Mutating a helical minibinder against lymphocyte antigen 96

The target is marsupial lymphocyte antigen 96 (MD-2), the partner of Toll-like receptor 4 in sensing bacterial lipopolysaccharide. The site is a largely hydrophobic stretch of strand and a neighboring loop, bordered by arginines.

Target sequence: MLQIVFFSILFTFTFTESMKNDWTCNSQDAEITYSSCDAKKPIPIININPCLSWRKTRGNLSFYYVPRKDMKELYFNVHMELRSAIIVPKRKEVICRGVDDKYSFCRVLKGETINTTVPFSYSSLKFPKGLYIFIAEAFSGSTEDSMFCCNITLKLK

Starting binder, 88 residues: NDEGLSEPEKYFKKKAKNATEVLGELEDLRKDVKAKLAKAEKAGSPKVAEVAKQVAEVEEMIDNVKATISFAKKQYEIARNARLAAEN

The predicted pose of the binder on its target:
């Protein structure tokens, strides 16, 4: 009796929270979370190590994803707001051109696993503090159907 | 609070105020990055191109926030005119 009830509560709680894919990176200078903006489309597992800080402007971005479309001709529609003011309007960012691509994941086919780590760096400029919202919607080629949509929240402390 | 304003008027007035504050902070950042660029150019630094790109990025953000302010102000006037017309 007690064990069955406890199992049901734990299962329900775990199932509910596992439907949200929130990544948290927290440092003295920044807090980063992300989630899907389209619940029907799984988003990549993204990890940044070390988390953003003024003291370390370089790190590694890890990316785990099983694409639902070929990764050749990958592009993003991105936009960014700071405290509700549009600082980067919606624009296309091309990541994979289909030829002479520098990222190995650009050659990954539908249903294959991407598990890669790439170096990244960011500006040491002290951008305004506050809440940044970054929306990135990923596409492959000329299709109108997206692969995934990420809502990324960055709080600069 | 803004007594006598409609809800859309209050919303767009606040949006314009918030965006104007962001603009001021980005303009301060622009001054800092331009000073960094000038220093890098004088020193012959290999980072001149990187810092010049940073200046261009901040300038673009400033332009986009100015567009947010302009839009919010236009929407405020539309809402104000609608309220005044309904009162007459």
């Amino acid at each position: 009796m007690l064990q069955i009830v406890f199992f049901s509560i734990l299962f329900t709680f775990t199932f509910t929270e596992s439907m949200k894919n929130d990544w948290t990176c927290n440092s003295q200078d920044a807090e980063i979370t992300y989630s899907s903006c389209d619940a029907k489309k799984p988003i990549p597992i993204i990890n940044i190590n070390p988390c953003l800080s003024w003291r370390k402007t370089r790190g590694n971005l890890s990316f785990y994803y099983v694409p639902r479309k070929d990764m050749k001709e990958l592009y993003f529609n991105v936009h960014m707001e700071l405290r509700s003011a549009i600082i980067v309007p919606k624009r296309k960012e091309v990541i994979c051109r289909g030829v002479d691509d520098k990222y190995s994941f650009c050659r990954v086919l539908k249903g294959e696993t991407i598990n890669t780590t790439v170096p990244f760096s960011y500006s040491s400029l002290k951008f305004p503090k506050g809440l940044y919202i970054f929306i990135a919607e990923a596409f492959s080629g000329s299709t109108e159907d997206s692969m995934f949509c990420c809502n990324i929240t960055l709080k600069l402390k | 609070n803004d007594e006598g304003l409609s809800e859309p008027e209050k919303y767009f007035k606040k949006k314009a105020k918030n965006a104007t504050e962001v603009l001021g902070e980005l303009e301060d950042l622009r001054k800092d990055v331009k000073a960094k660029l000038a220093k890098a150019e004088k020193a012959g630094s290999p980072k001149v191109a990187e810092v010049a790109k940073q200046v261009a990025e901040v300038e673009e953000m400033i332009d986009n926030v100015k567009a947010t302010i302009s839009f919010a102000k236009k929407q405020y006037e539309i809402a104000r005119n609608a309220r005044l017309a309904a009162e007459n």

The binder meets the site with two helices. From helix 1, V22 rests against target L82, R83 and A85, E25 pairs with target R83, and K15 hydrogen bonds to target S84, while L26, L29 and V33 line the target loop from L125 to P128. Helix 2 runs from Q54, beside target L125, through E60, paired with target R91, to M61, N64 and V65 around target I87.

All structures and outcomes here are computed predictions, with no experimental test behind them. Each mutant is made from, and compared with, the best design so far, called the incumbent.

The double mutant M61Q and N64Y ranks far lower than the starting design. Binder M61 lies against target I87 and F127, and binder N64 hydrogen bonds to the I87 backbone. The mutant cannot be placed reliably on the target. A polar amide in a greasy spot and a bulky ring in place of a backbone partner could both hurt, but their effects are not separated.

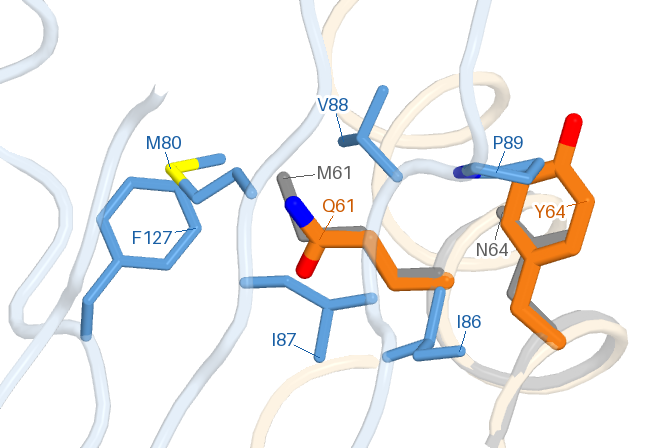
Binder M61Q and N64Y laid onto the earlier design's pose near target I87, P89 and F127, with old side chains gray, new ones orange and target residues blue. Here and below, any dashes link polar atoms that lie close in one sampled model; only those that persist from model to model count as bonds in the text.

E25D is predicted to strengthen binding and becomes the incumbent. Aspartate keeps both the salt bridge to target R83 and the contact with target P128, while binder V65 loses touch with target A85. The contacts do not explain the gain, though a shorter acid may give up less freedom in forming the same ion pair.

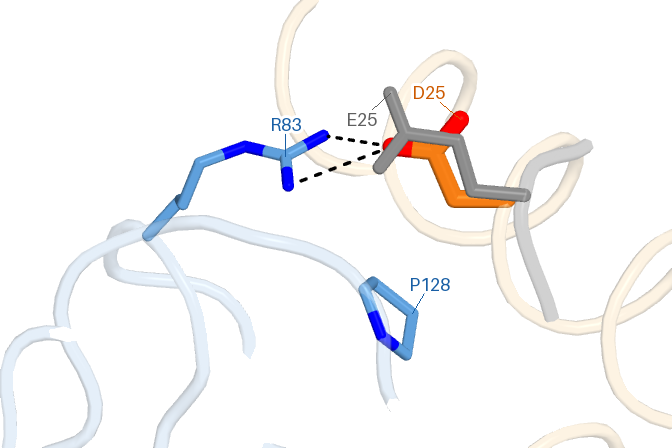
Binder E25D with target R83 and P128.

Combining K15L with V33N is computed to be highly unfavorable. Leucine cannot make the lysine's hydrogen bond to the target S84 backbone, and asparagine puts a polar group where valine meets target L125. No dependable pose emerges, so either explanation is an inference from the old contacts.

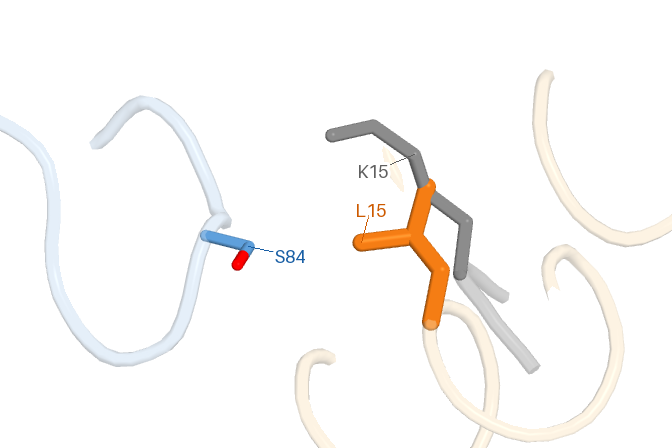
Binder K15L with target S84.

The mutant carrying T68F and R80K outperforms the incumbent in silico, and both mutations carry forward. Threonine only grazes target I86, whereas phenylalanine settles against target A85 and I86. Binder position 80 has no lasting target contact as either arginine or lysine. Covering the nonpolar strand with a ring is a plausible source of the gain, although this pair does not isolate it.

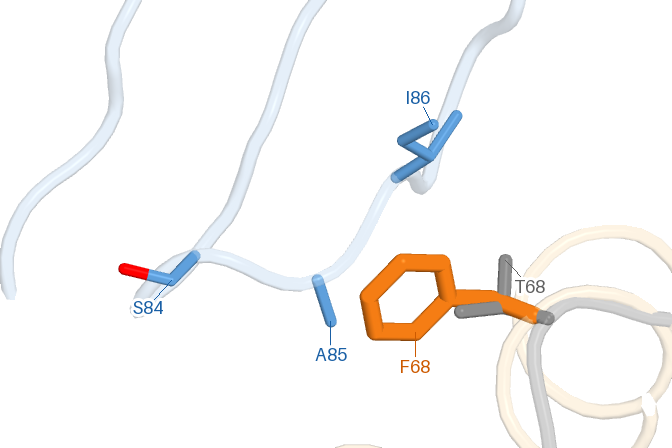
Binder T68F with target S84, A85 and I86.

L26W together with Q54V ranks lower. Tryptophan extends the leucine's contact with target P128 to L82 and F127, while valine retains little of the glutamine's contact with target L125. Elsewhere, binder K36 gains target L125 and binder M61 gains target V88. The added contacts bring no net benefit, perhaps because the indole crowds the loop or because valine is too short.

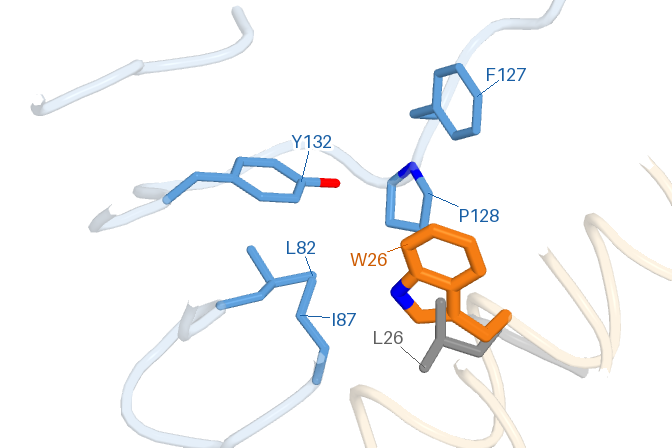
Binder L26W with target L82, F127 and P128.

K36S with Q54T is predicted to weaken binding greatly. In the incumbent, K36 brushes target S124 and L125, and Q54 leans on that same leucine. Both replacements are shorter and may leave this end of the target loop unsupported, but the mutant's pose is too uncertain to show it.

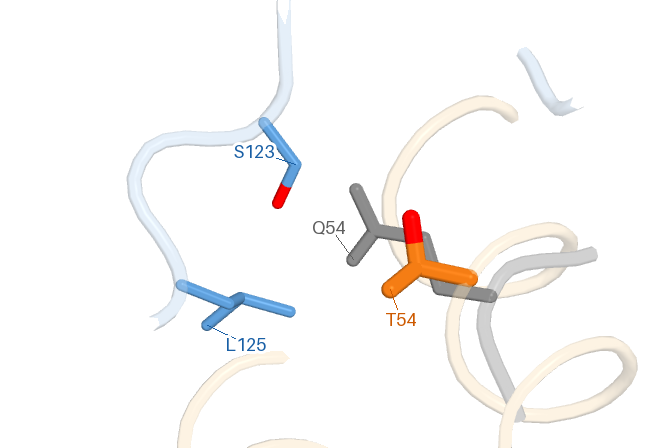
Binder Q54T with target S123 and L125.

The pair L26Q and V65L underperforms by a wide margin in silico, and its placement is unreliable. Glutamine brings polarity to the leucine's seat on target P128. Leucine adds bulk where the compact valine fits against target I87. The cause could be either the lost hydrophobic surface or the altered shape.

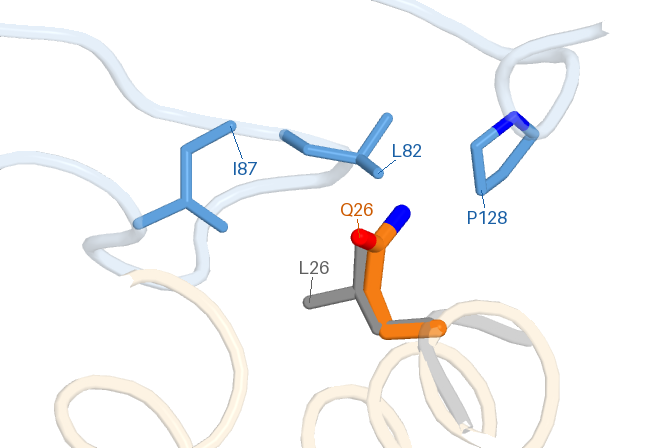
Binder L26Q laid onto the earlier design's pose, with target L82, I87 and P128.

On its own, N64W is computed to be unfavorable. Asparagine hydrogen bonds to the backbone of target I87 and touches both I87 and P89; tryptophan keeps only P89. An exposed strand backbone offers polar groups that a small amide can satisfy, and a large ring appears to be a poor substitute.

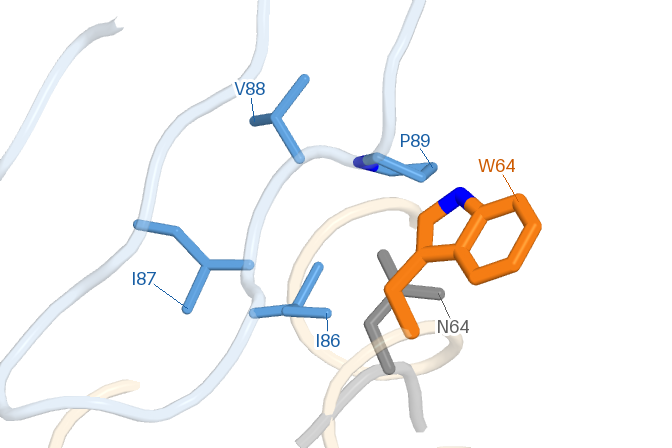
Binder N64W with target I86, I87, V88 and P89.

Introducing D25E and Q54L lowers the ranking. The restored glutamate still pairs with target R83 and touches P128, and leucine meets target L125 as glutamine does, so the contacts offer no explanation. The result agrees with the earlier preference for aspartate, although Q54L may also contribute.

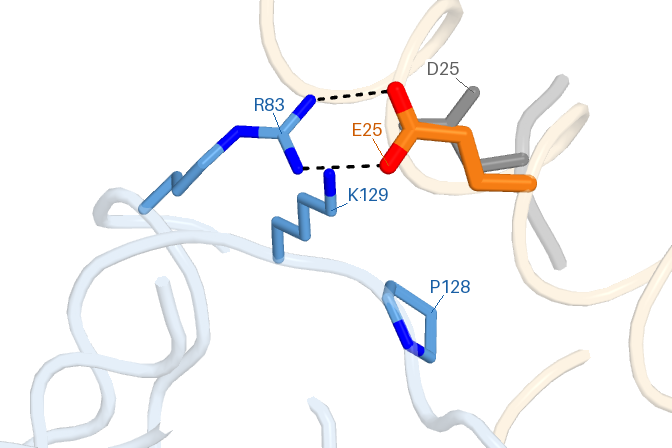
Binder D25E with target R83, P128 and K129.

V22A plus F68Y ranks far below the incumbent. Alanine keeps target L82 and R83 but loses A85, and tyrosine keeps target A85 but loses I86. Binder L26 also leaves target P128, and the salt bridge from binder E60 to target R91 breaks. A new salt bridge from binder E21 to target R83 and a contact from binder M61 to target V88 do not compensate. Such scattered changes suggest that the binder shifts on the site.

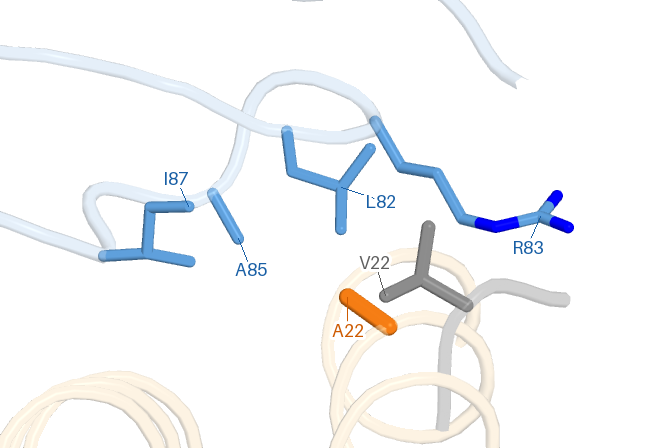
Binder V22A with target L82, R83 and A85.

M61W ranks higher and becomes the incumbent. By this stage the methionine contacts only target I87, whereas tryptophan spans target M80, I87 and F127. The broad indole probably fills a hydrophobic space between strand and loop that methionine leaves partly open. That reading also fits the poor showing of the mutant with polar glutamine here.

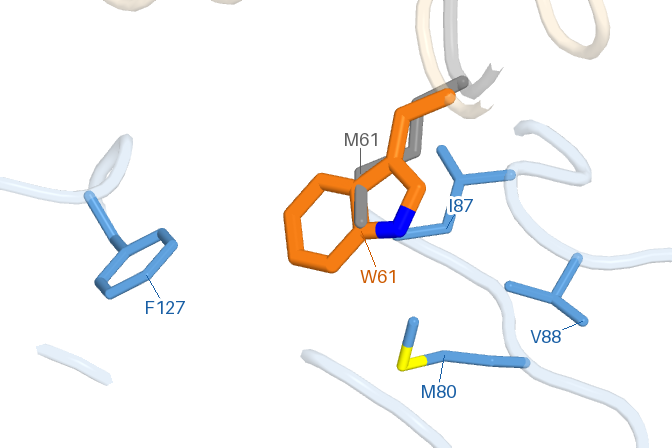
Binder M61W with target M80, I87 and F127.

For A19P, the prediction is much weaker binding, with no trustworthy pose. The alanine makes only glancing contact with target A85, so little direct interaction is at stake. Proline lacks the backbone hydrogen that a helix needs, and it probably distorts helix 1 about a turn from binder V22.

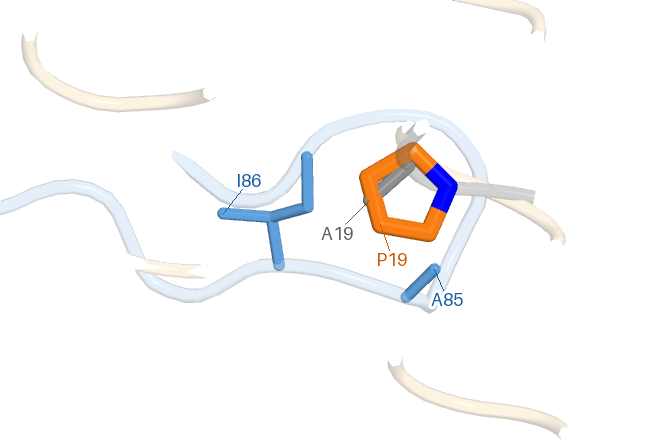
Binder A19P with target A85 and I86.

L26V leaves the ranking essentially unchanged, and the incumbent stays. Leucine rests on target P128, while the shorter valine scarcely reaches it. Close packing here therefore seems dispensable, at least when the side chain remains nonpolar and modest in size.

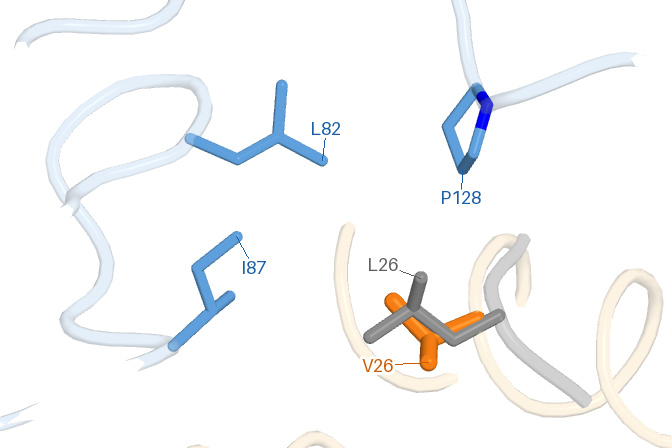
Binder L26V with target L82, I87 and P128.

F68Y alone is computed to be about neutral and is not kept. Tyrosine covers target A85 and I86 as phenylalanine does, although binder K15 loses its hydrogen bond to target S84. Either ring seems acceptable. This casts suspicion on V22A in the earlier pair, with the caveat that the binder has since acquired W61.

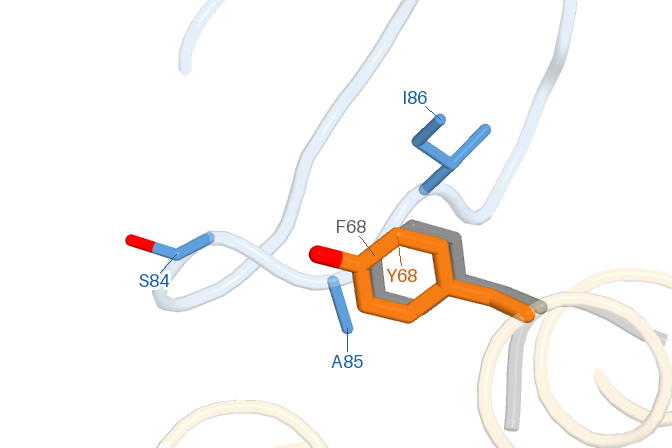
Binder F68Y with target S84, A85 and I86.

The L29Y mutant performs on a par with the incumbent in silico, so leucine remains. Tyrosine keeps target F127 and trades L125 for K126 and P128. Binder K36 gains a hydrogen bond to target S123, while binder K15 loses its bond to target S84. These exchanges may roughly cancel.

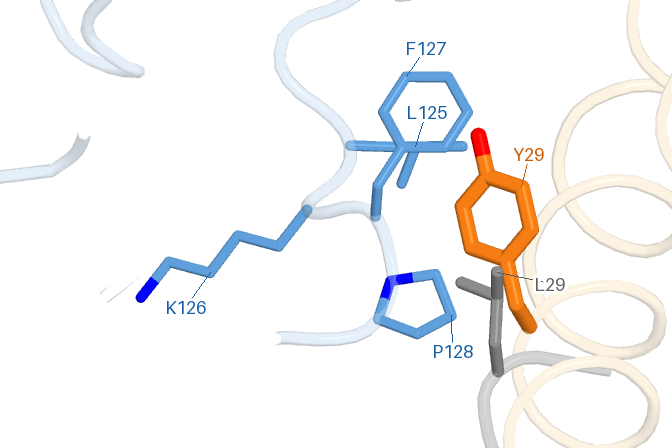
Binder L29Y with target L125, K126, F127 and P128.

Together, E60M and F71E are computed to be favorable, and both join the incumbent. Methionine gives up the salt bridge to target R91 and only skims I87 and R91. Binder position 71 makes no persistent target contact before or after, and binder K15 loses its bond to target S84. The contacts do not account for the improvement. Glutamate may suit the helix surface better than phenylalanine, but neither mutation can be credited alone.

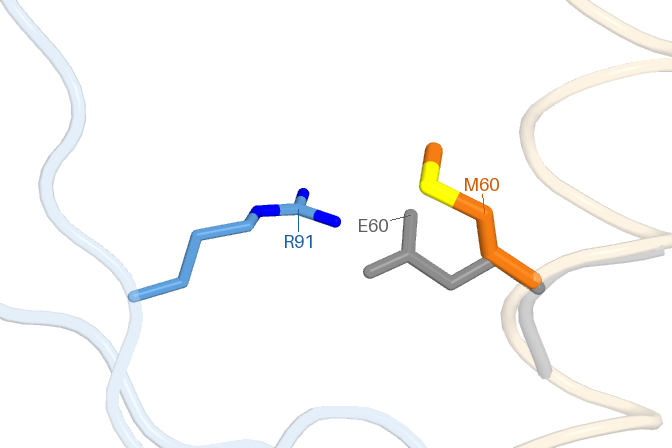
Binder E60M with target R91, the old binder laid onto the new pose.

F68S is predicted to weaken binding. Serine loses the ring's contact with target A85 and is left just grazing I86, much like the original threonine. This single mutation supports the inference that the position benefits from a broad aromatic face, which phenylalanine and tyrosine both supply.

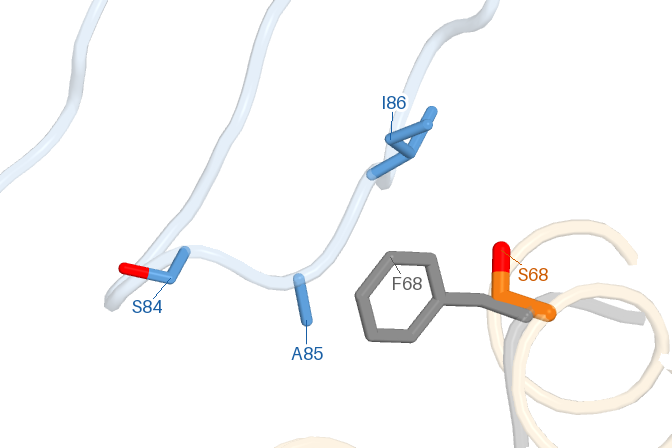
Binder F68S with target S84, A85 and I86.

The best design carries E25D, E60M, M61W, T68F, F71E and R80K. It ranks far higher than the start, and its interface is predicted with confidence.

Final binder: NDEGLSEPEKYFKKKAKNATEVLGDLEDLRKDVKAKLAKAEKAGSPKVAEVAKQVAEVEMWIDNVKAFISEAKKQYEIAKNARLAAEN

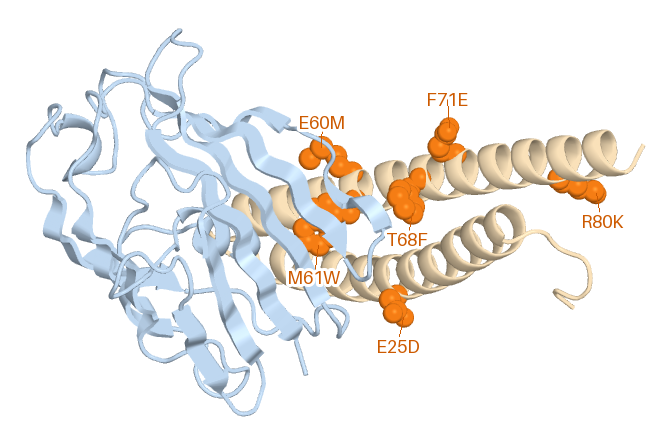
The final complex, with the target pale blue, the binder pale orange and side chains that differ from the start as orange spheres.

Against this target, the predictions favor hydrophobic coverage of the strand and loop, with large rings in particular places. Tryptophan suits binder position 61, across target M80, I87 and F127, and phenylalanine or tyrosine suits position 68, over target A85 and I86. Binder V22 and V65 add compact packing along the strand, while L29 and V33 cover the loop around target L125. Binder position 26 tolerates valine, and position 29 tolerates tyrosine.

The favored polar anchors are short: aspartate at binder position 25 for target R83, and asparagine at 64 for the target I87 backbone. In the final model, binder K36 also hydrogen bonds to target S123, and binder E57 pairs with target R91. The original polar contacts of binder K15 and E60 appear expendable.

The predictions argue against proline at binder position 19, a bulky ring at 64 and a small polar residue at 68. Less certainly, because the evidence comes from paired mutations, they also discourage shrinking V22 or K36, replacing Q54, enlarging L26 or V65, and putting polar side chains at 26, 33 or 61.